# Editing an antibody Fv against a Neisseria helix-turn-helix protein

The target is a DNA-binding helix-turn-helix protein from Neisseria.

Target sequence: MDNSFELSSKLLGERLKKIRTDNGYSREQLSELFGISRASIQNYENGERSPNADYLVQFYKHFGINLHWLLTGNKAAKFQDFIDSVSSPREEVLLHLARQMDSRTLNHLIDFLMDVYAKK

Starting Fv, with heavy (HC) and light (LC) chains each numbered sequentially: VH: EVQLVESGGGLVQPGKSLKLSCEASGFTFSRRFMHWVRQAPGRGLESVAYINMDGDVKKYADAVKGRFTVSRDNAKNLLFLQMNILKSEDTAMYYCARGNQILDYWGQGTMVTVSS VL: DIQMTQSPSSLPASLGDRVTINCQASQDILEGLNWYQQKPGKAPKLLIYYTDNLEDGVPSRFSGSGSGRDSSFTISSLESEDIGSYYCQQGYLLLSTFGPGTKLEIK

In silico complex, binder last:
């Protein structure tokens, strides 16, 4: 399997900023809505830090943006259909375990995956 | 098979209220954003409202703000549109649609006629 | 708000013709542009998502293209079943907006 997929913190930050500004939100407004400091939002948008799981979840819940496009810049697939479909035994095991995790544990898993695929 | 079935339309007088329902099946309703879209007779499509998965993010077209309320019951797979202070310009076919960025499945609609 | 325009508003065409409908957004929508078909008396149906991706089950004679603010929808060879109205829709901002529609009629 080709594993050349990777996350650019800089490009991700640019996409986060563009979605926020195009929808007419200030960083202060998102900070209030999401309960995440304005400074953290600035660091995410500038590419100085990868967004944490809490920010990504709230961003998705609020904007409904295709997460695959957000993370990679690739818009080839409908993300919603992908979430509803699980086609491999490894994915089934992962999803089952994730559903048993509390929010704290699941957030650590997401943060780990973000770090694995991120390049500075 | 994905199905969306609207109900609750009818003939009402201006100033009155009506509540539309949409029953969803064939997909995990609680994981999908939902939309209400309307179409006045002989006219184009107009977004009315959308609601996120948990029901805590809602947006409305300017024409209906303060009069309409979208809500959902994820346990029963139901989407609702409470329409208050109805006006003649609210006369339209009201569609339930699945999605946010992409509206990939649509119900057949329920007709609302606001007339004296 | 993003305003959407479409041209033409009405399009008479003959069977077998190549048909093109244009759509313009008031701002860059990052290819968040979708196309819907509405046959008379029916609900709209998604044809194309994210500018140029064909929805499953949609005939290959339908296609989309575009960038930035400008998008187009093409039927390579018009068939009698293609009669109806066609709408573009921006799905980029929180509340989507639709173009005014194009009524496709077969002569």
């Amino acid at each position: 399997m080709d594993n050349s997929f990777e996350l650019s913190s800089k490009l991700l930050g640019e996409r986060l900023k563009k979605i926020r500004t195009d929808n007419g939100y200030s960083r202060e407004q998102l900070s209030e809505l999401f309960g995440i400091s304005r400074a953290s939002i600035q660091n995410y948008e500038n590419g100085e830090r990868s967004p944490n799981a809490d920010y990504l979840v709230q961003f998705y819940k609020h904007f409904g943006i295709n997460l695959h496009w957000l993370l990679t810049g690739n818009k080839a697939a409908k993300f919603q259909d992908f979430i509803d479909s699980v086609s491999s035994p490894r994915e089934e095991v992962l999803l089952h375990l994730a559903r048993q995790m509390d929010s704290r544990t699941l957030n650590h898993l997401i943060d780990f995956l973000m770090d694995v695929y991120a390049k500075k | 098979e994905v199905q969306l079935v609207e109900s609750g339309g009818g003939l009402v007088q201006p100033g009155k209220s009506l509540k539309l329902s949409c029953e969803a099946s064939g997909f995990t309703f609680s994981r999908r954003f939902m939309h209400w879209v309307r179409q006045a007779p002989g006219r184009g499509l107009e977004s009315v409202a959308y609601i996120n998965m948990d029901g805590d993010v809602k947006k409305y077209a300017d024409a209906v703000k303060g009069r309409f309320t979208v809500s959902r019951d994820n346990a029963k797979n139901l989407l609702f549109l409470q329409m208050n202070i109805l006006k003649s310009e609210d006369t339209a076919m009201y569609y339930c649609a699945r999605g946010n960025q992409i509206l990939d499945y649509w119900g057949q609609g329920t007709m609302v006629t606001v007339s004296s | 708000d993003i305003q959407m325009t479409q041209s033409p508003s009405s399009l008479p065409a003959s069977l077998g013709d190549r048909v093109t409908i244009n759509c313009q957004a008031s701002q860059d929508i990052l290819e968040g542009l979708n196309w819907y078909q509405q046959k008379p008396g029916k609900a709209p149906k998604l044809l194309i998502y994210y500018t140029d991706n064909l929805e499953d089950g949609v005939p290959s004679r339908f296609s989309g293209s575009g960038s930035g603010r400008d998008s187009s929808f093409t039927i390579s060879s018009l068939e009698s079943e293609d009669i109806g109205s066609y709408y573009c829709q921006q799905g980029y901002l929180l509340l989507s907006t639709f173009g005014p529609g194009t009524k496709l009629e077969i002569k």

All structures and outcomes here are model predictions, untested by experiment.

## 1. HC Phe33→Asn + LC Leu93→Arg

HC Phe33, in CDR-H1, rests against target Lys61 and Gly64, while LC Leu93, in CDR-L3, lies on the target helix bearing Asp22 and Asn23. The predicted change in binding is a decrease, so the starting design remains the running best.

HC Asn33 hydrogen-bonds to target Tyr60, and LC Arg93 bonds to the Asp22 backbone and touches Asn23. These bonds may not repay the lost hydrophobic packing, though either edit could be responsible.

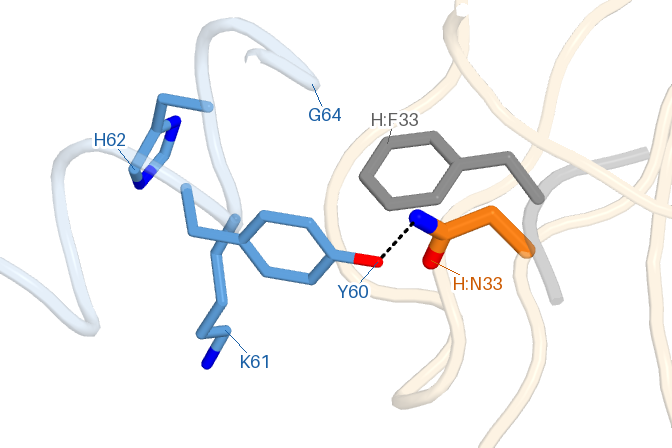
HC Phe33→Asn near target Tyr60, Lys61, His62 and Gly64, with the old side chain gray, the new one orange and target residues blue. Here and below, any dashes link polar atoms that lie close in one sampled model; only those that persist from model to model count as bonds in the text.

## 2. LC Leu93→Asn

This time LC Leu93, the contact with target Asp22 and Asn23, changes alone. Predicted binding deteriorates, and the edit is dropped.

The new residue cannot be placed reliably, so contacts offer no explanation. A nonpolar side chain may simply suit this spot better.

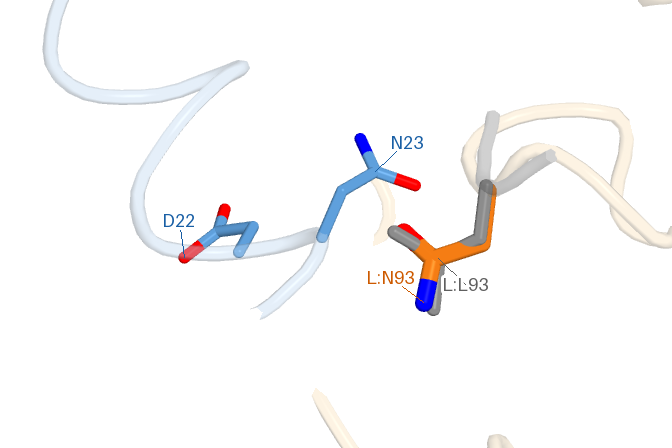
LC Leu93→Asn near target Asp22 and Asn23.

## 3. HC Ile102→Phe

HC Ile102, in CDR-H3, leans on Lys78 in a target loop. What follows is a predicted enhancement of binding, making this the running best.

HC Phe102 keeps that contact and extends to target Gln80, adding packing and a hydrogen bond from its own backbone. The broad ring probably covers more of these long side chains, outweighing a lost salt bridge between HC Asp104 and Lys78.

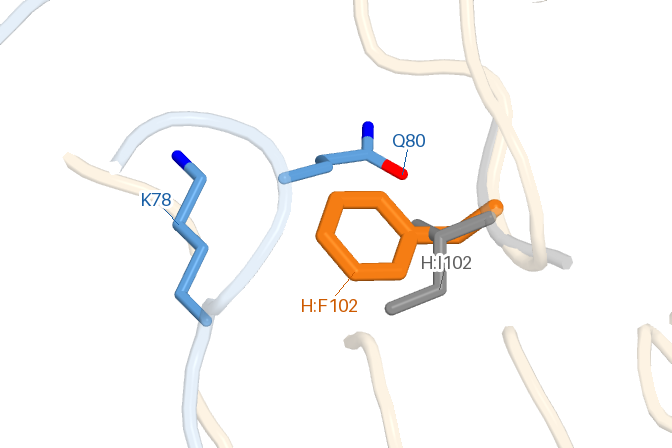
HC Ile102→Phe near target Lys78 and Gln80.

## 4. LC Glu31→Leu + LC Leu93→Ile

In the running best, LC Glu31 of CDR-L1 lies against target Lys75, and LC Leu93 touches only Asp22. Predicted affinity goes up, and both edits are carried forward.

LC Leu31 contacts target Trp69 as well as Lys75, and LC Ile93 covers both Asp22 and Asn23. Leucine is a plausible partner for an indole ring and the hydrocarbon stem of a lysine, but the gain belongs to the pair of edits.

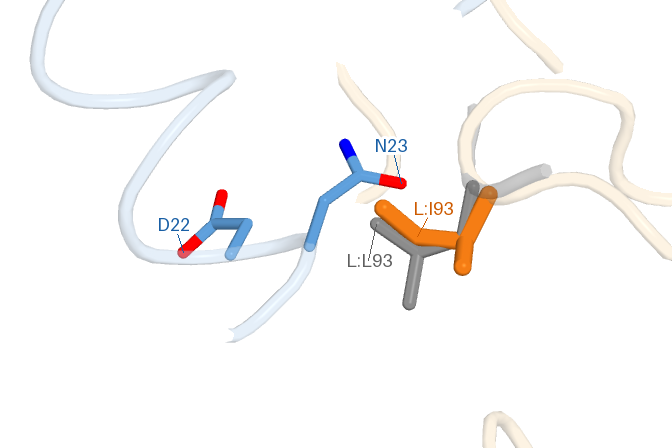
LC Leu93→Ile near target Asp22 and Asn23.

## 5. HC Asp56→Thr + LC Leu30→Pro

HC Asp56, in CDR-H2, has no lasting target contact, while LC Leu30 sits against target Lys18 and Trp69. The computed change in binding is an increase, and this design becomes the running best.

HC Thr56 only grazes target Lys61. LC Pro30 keeps both of leucine's partners, and nearby LC Asp28 gains a salt bridge to Lys18. Proline may hold CDR-L1 in a useful shape, although its effect is not separated from threonine's.

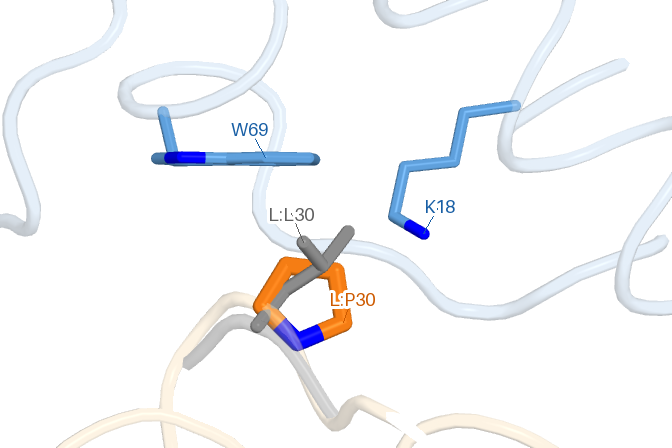
LC Leu30→Pro near target Lys18 and Trp69.

## 6. LC Leu31→Lys

LC Leu31 nestles against target Trp69 and Lys75. Modelled binding deteriorates sharply, and leucine stays.

LC Lys31 reaches the same residues but brings a positive charge close to Lys75, so repulsion is the likely problem. Farther away, HC Arg32 and HC Arg98 lose their salt bridges to target Asp81.

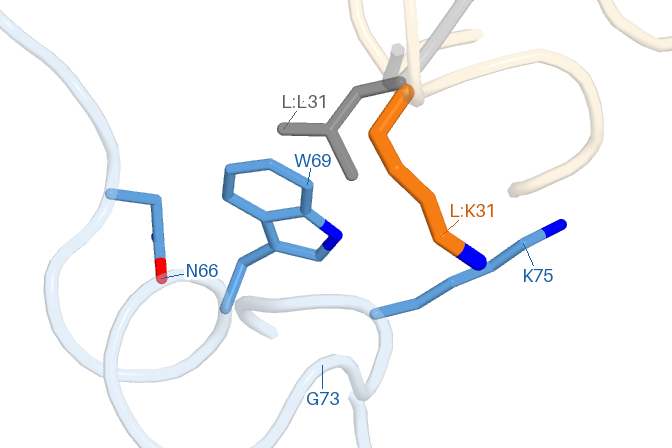
LC Leu31→Lys near target Asn66, Trp69, Gly73 and Lys75.

## 7. HC Asp54→Ile + LC Tyr92→Arg

HC Asp54 forms a salt bridge with target Lys61. LC Tyr92 lies on target Ile19 and Asp22 and hydrogen-bonds to the latter. What follows is a severe predicted impairment, and neither edit is kept.

The model gives no trustworthy position for either new residue. Giving up a charge pair and a well-seated aromatic ring could explain the drop, but their shares are unknown.

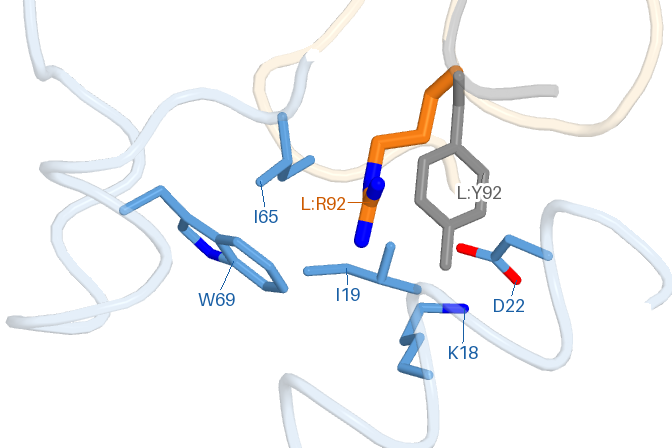
LC Tyr92→Arg near target Lys18, Ile19, Asp22, Ile65 and Trp69.

## 8. HC Gln101→Ser + LC Ile93→Leu

HC Gln101 rests on Ile65 in a target loop, and LC Ile93 spans target Asp22 and Asn23. Predicted affinity goes down, leaving the running best unchanged.

HC Ser101 makes a backbone hydrogen bond to target Gln80 but no longer reaches Ile65, and LC Leu93 touches only Asp22. Reduced packing at either site may be the cost.

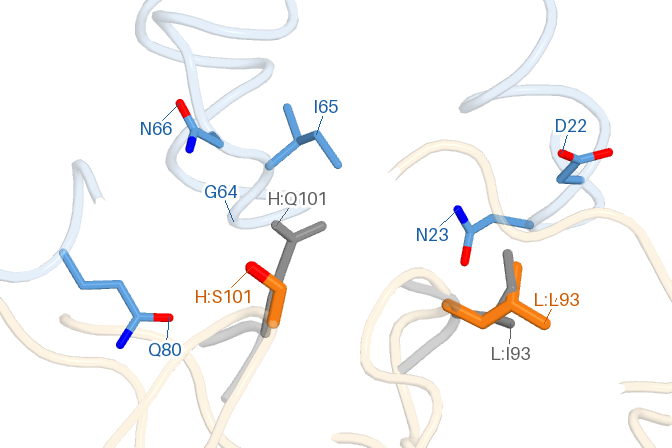
HC Gln101→Ser + LC Ile93→Leu near target Asp22, Asn23, Ile65, Asn66 and Gln80.

## 9. HC Gly99→Lys

HC Gly99, in CDR-H3, just brushes target Gln80. The expected change in binding is a decrease, so glycine is retained.

HC Lys99 finds no steady partner. Meanwhile HC Asn100 loses its hydrogen bond to target Tyr60, and both arginine bridges to Asp81 disappear. The loop may need glycine's small size or backbone freedom to position its neighbours.

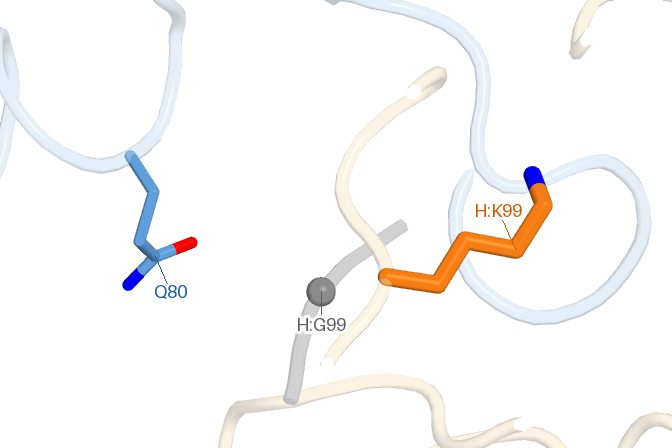
HC Gly99→Lys near target Gln80.

## 10. HC Val57→Ile + LC Ile93→Lys

HC Val57, in CDR-H2, contacts target His62, and LC Ile93 covers target Asp22 and Asn23. Binding is predicted to deteriorate, and both edits are set aside.

HC Ile57 keeps the His62 contact. LC Lys93 touches Asn23 and bonds to the Asp22 backbone, but, like the earlier arginine, forms no salt bridge. It is the likelier cause, though the edits are not tested separately.

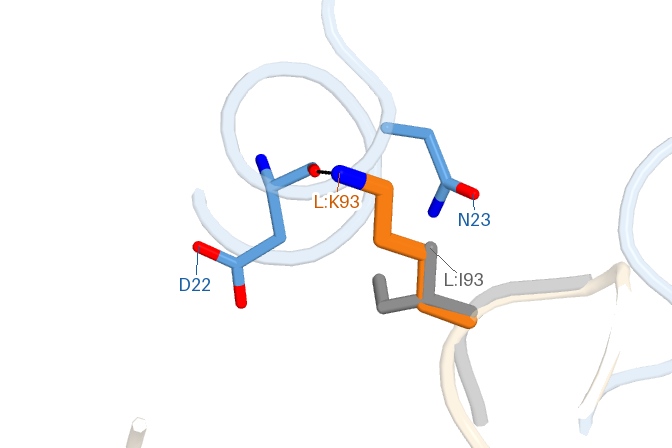
LC Ile93→Lys near target Asp22 and Asn23.

## 11. LC Ile93→Gln

Here only LC Ile93, on target Asp22 and Asn23, is replaced. What follows is a modelled impairment of binding, and isoleucine stays.

LC Gln93 hydrogen-bonds to the Asp22 backbone but loses the packing on both residues. This single edit suggests that nonpolar coverage is worth more here than a hydrogen bond, even on a polar stretch of helix.

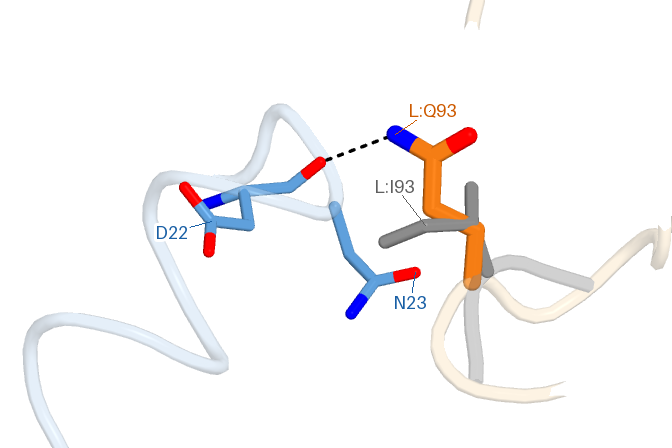
LC Ile93→Gln near target Asp22 and Asn23.

## 12. HC Arg32→Pro + HC Tyr50→Asn

HC Arg32 forms salt bridges with target Asp81 and Asp84, while HC Tyr50 makes only glancing contact with target His62. Predicted affinity stays about level, and the running best is not replaced.

HC Asn50 has no stable contact. HC Pro32 and HC Arg98 now lie against target Phe82, and HC Arg98 also gives up its bridge to Asp81. The new packing may offset the lost charge pairs, which appear replaceable.

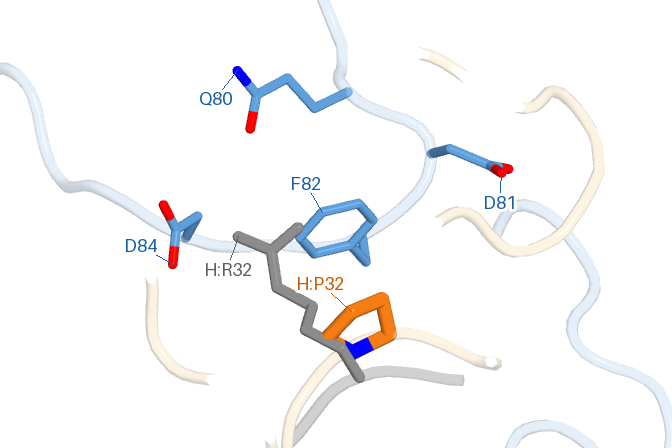
HC Arg32→Pro near target Gln80, Asp81, Phe82 and Asp84.

## 13. LC Pro30→Glu + LC Leu31→Phe

Both CDR-L1 residues contact target Trp69, with LC Pro30 also on Lys18 and LC Leu31 on Lys75. The predicted change in binding is a decrease, and the pair is discarded.

LC Glu30 gains a salt bridge to Lys18 but leaves Trp69, while LC Phe31 keeps leucine's partners. Lost tryptophan packing, lost proline rigidity or the bulkier ring could each contribute.

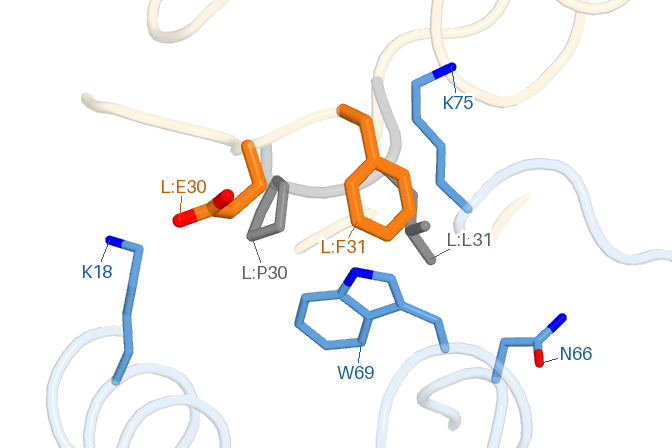
LC Pro30→Glu + LC Leu31→Phe near target Lys18, Asn66, Trp69 and Lys75.

## 14. LC Tyr50→Gln + LC Ile93→Gln

LC Tyr50, in CDR-L2, both rests on and hydrogen-bonds to target Asn66, and its backbone bonds to Lys75. LC Ile93 covers target Asp22 and Asn23. Computed binding deteriorates greatly, and neither edit is kept.

LC Gln50 holds on to Lys75 but loses Asn66, and LC Gln93 again only bonds to the Asp22 backbone. Since LC Ile93→Gln alone costs less, removing the tyrosine probably adds to the damage.

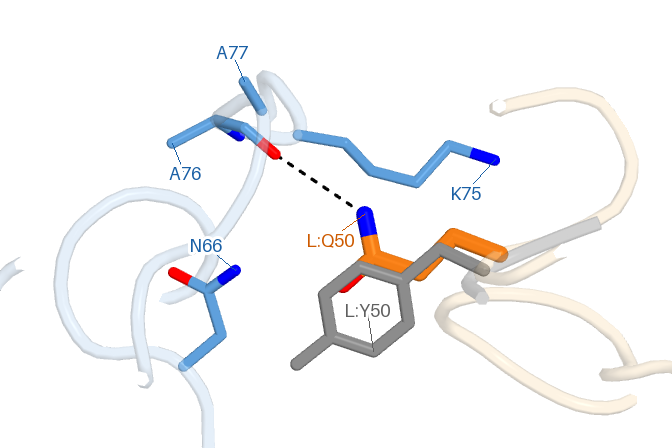
LC Tyr50→Gln near target Asn66, Lys75, Ala76 and Ala77.

## The best design

Design 5 is the overall best, carrying HC Asp56→Thr + HC Ile102→Phe + LC Leu30→Pro + LC Glu31→Leu + LC Leu93→Ile. It is predicted to bind far better than the start, with a confidently modelled interface.

Final sequence: VH: EVQLVESGGGLVQPGKSLKLSCEASGFTFSRRFMHWVRQAPGRGLESVAYINMDGTVKKYADAVKGRFTVSRDNAKNLLFLQMNILKSEDTAMYYCARGNQFLDYWGQGTMVTVSS VL: DIQMTQSPSSLPASLGDRVTINCQASQDIPLGLNWYQQKPGKAPKLLIYYTDNLEDGVPSRFSGSGSGRDSSFTISSLESEDIGSYYCQQGYILLSTFGPGTKLEIK

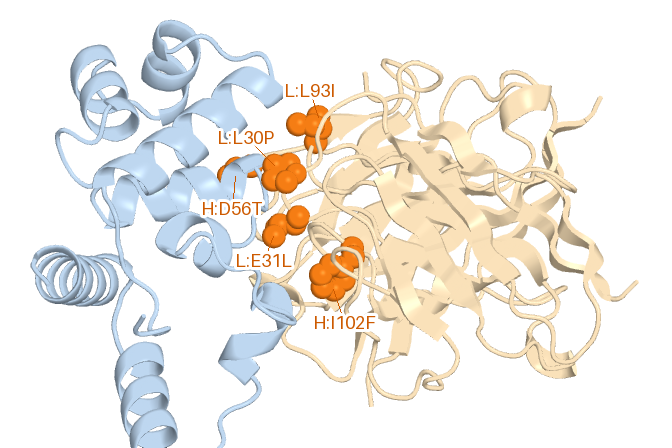
The final complex, with the target pale blue, the binder pale orange and side chains that differ from the start as orange spheres.

## What this target wants from a binder

The predictions favor nonpolar packing, even against polar target residues. The clearest cases are HC Phe102 on Lys78 and Gln80, and LC Ile93 on Asp22 and Asn23. LC Pro30 and LC Leu31 suit the patch around Trp69.

They also favor keeping LC Tyr50 on target Asn66 and, on evidence from paired edits, LC Tyr92 on Ile19 and Asp22, HC Phe33 on Lys61 and Gly64, and HC Gln101 on Ile65. In the best design, acidic residues pair with the target's lysines: LC Asp28 with Lys18, HC Asp54 with Lys61, LC Asp52 with Lys75, and LC Glu55 and HC Asp104 with Lys78. The arginine bridges to Asp81 and Asp84 look more negotiable.

The predictions argue against a positive charge at LC position 31, polar or charged residues at LC position 93, and lysine in place of HC Gly99. Here a new hydrogen bond or salt bridge seldom appears to repay the packing it displaces.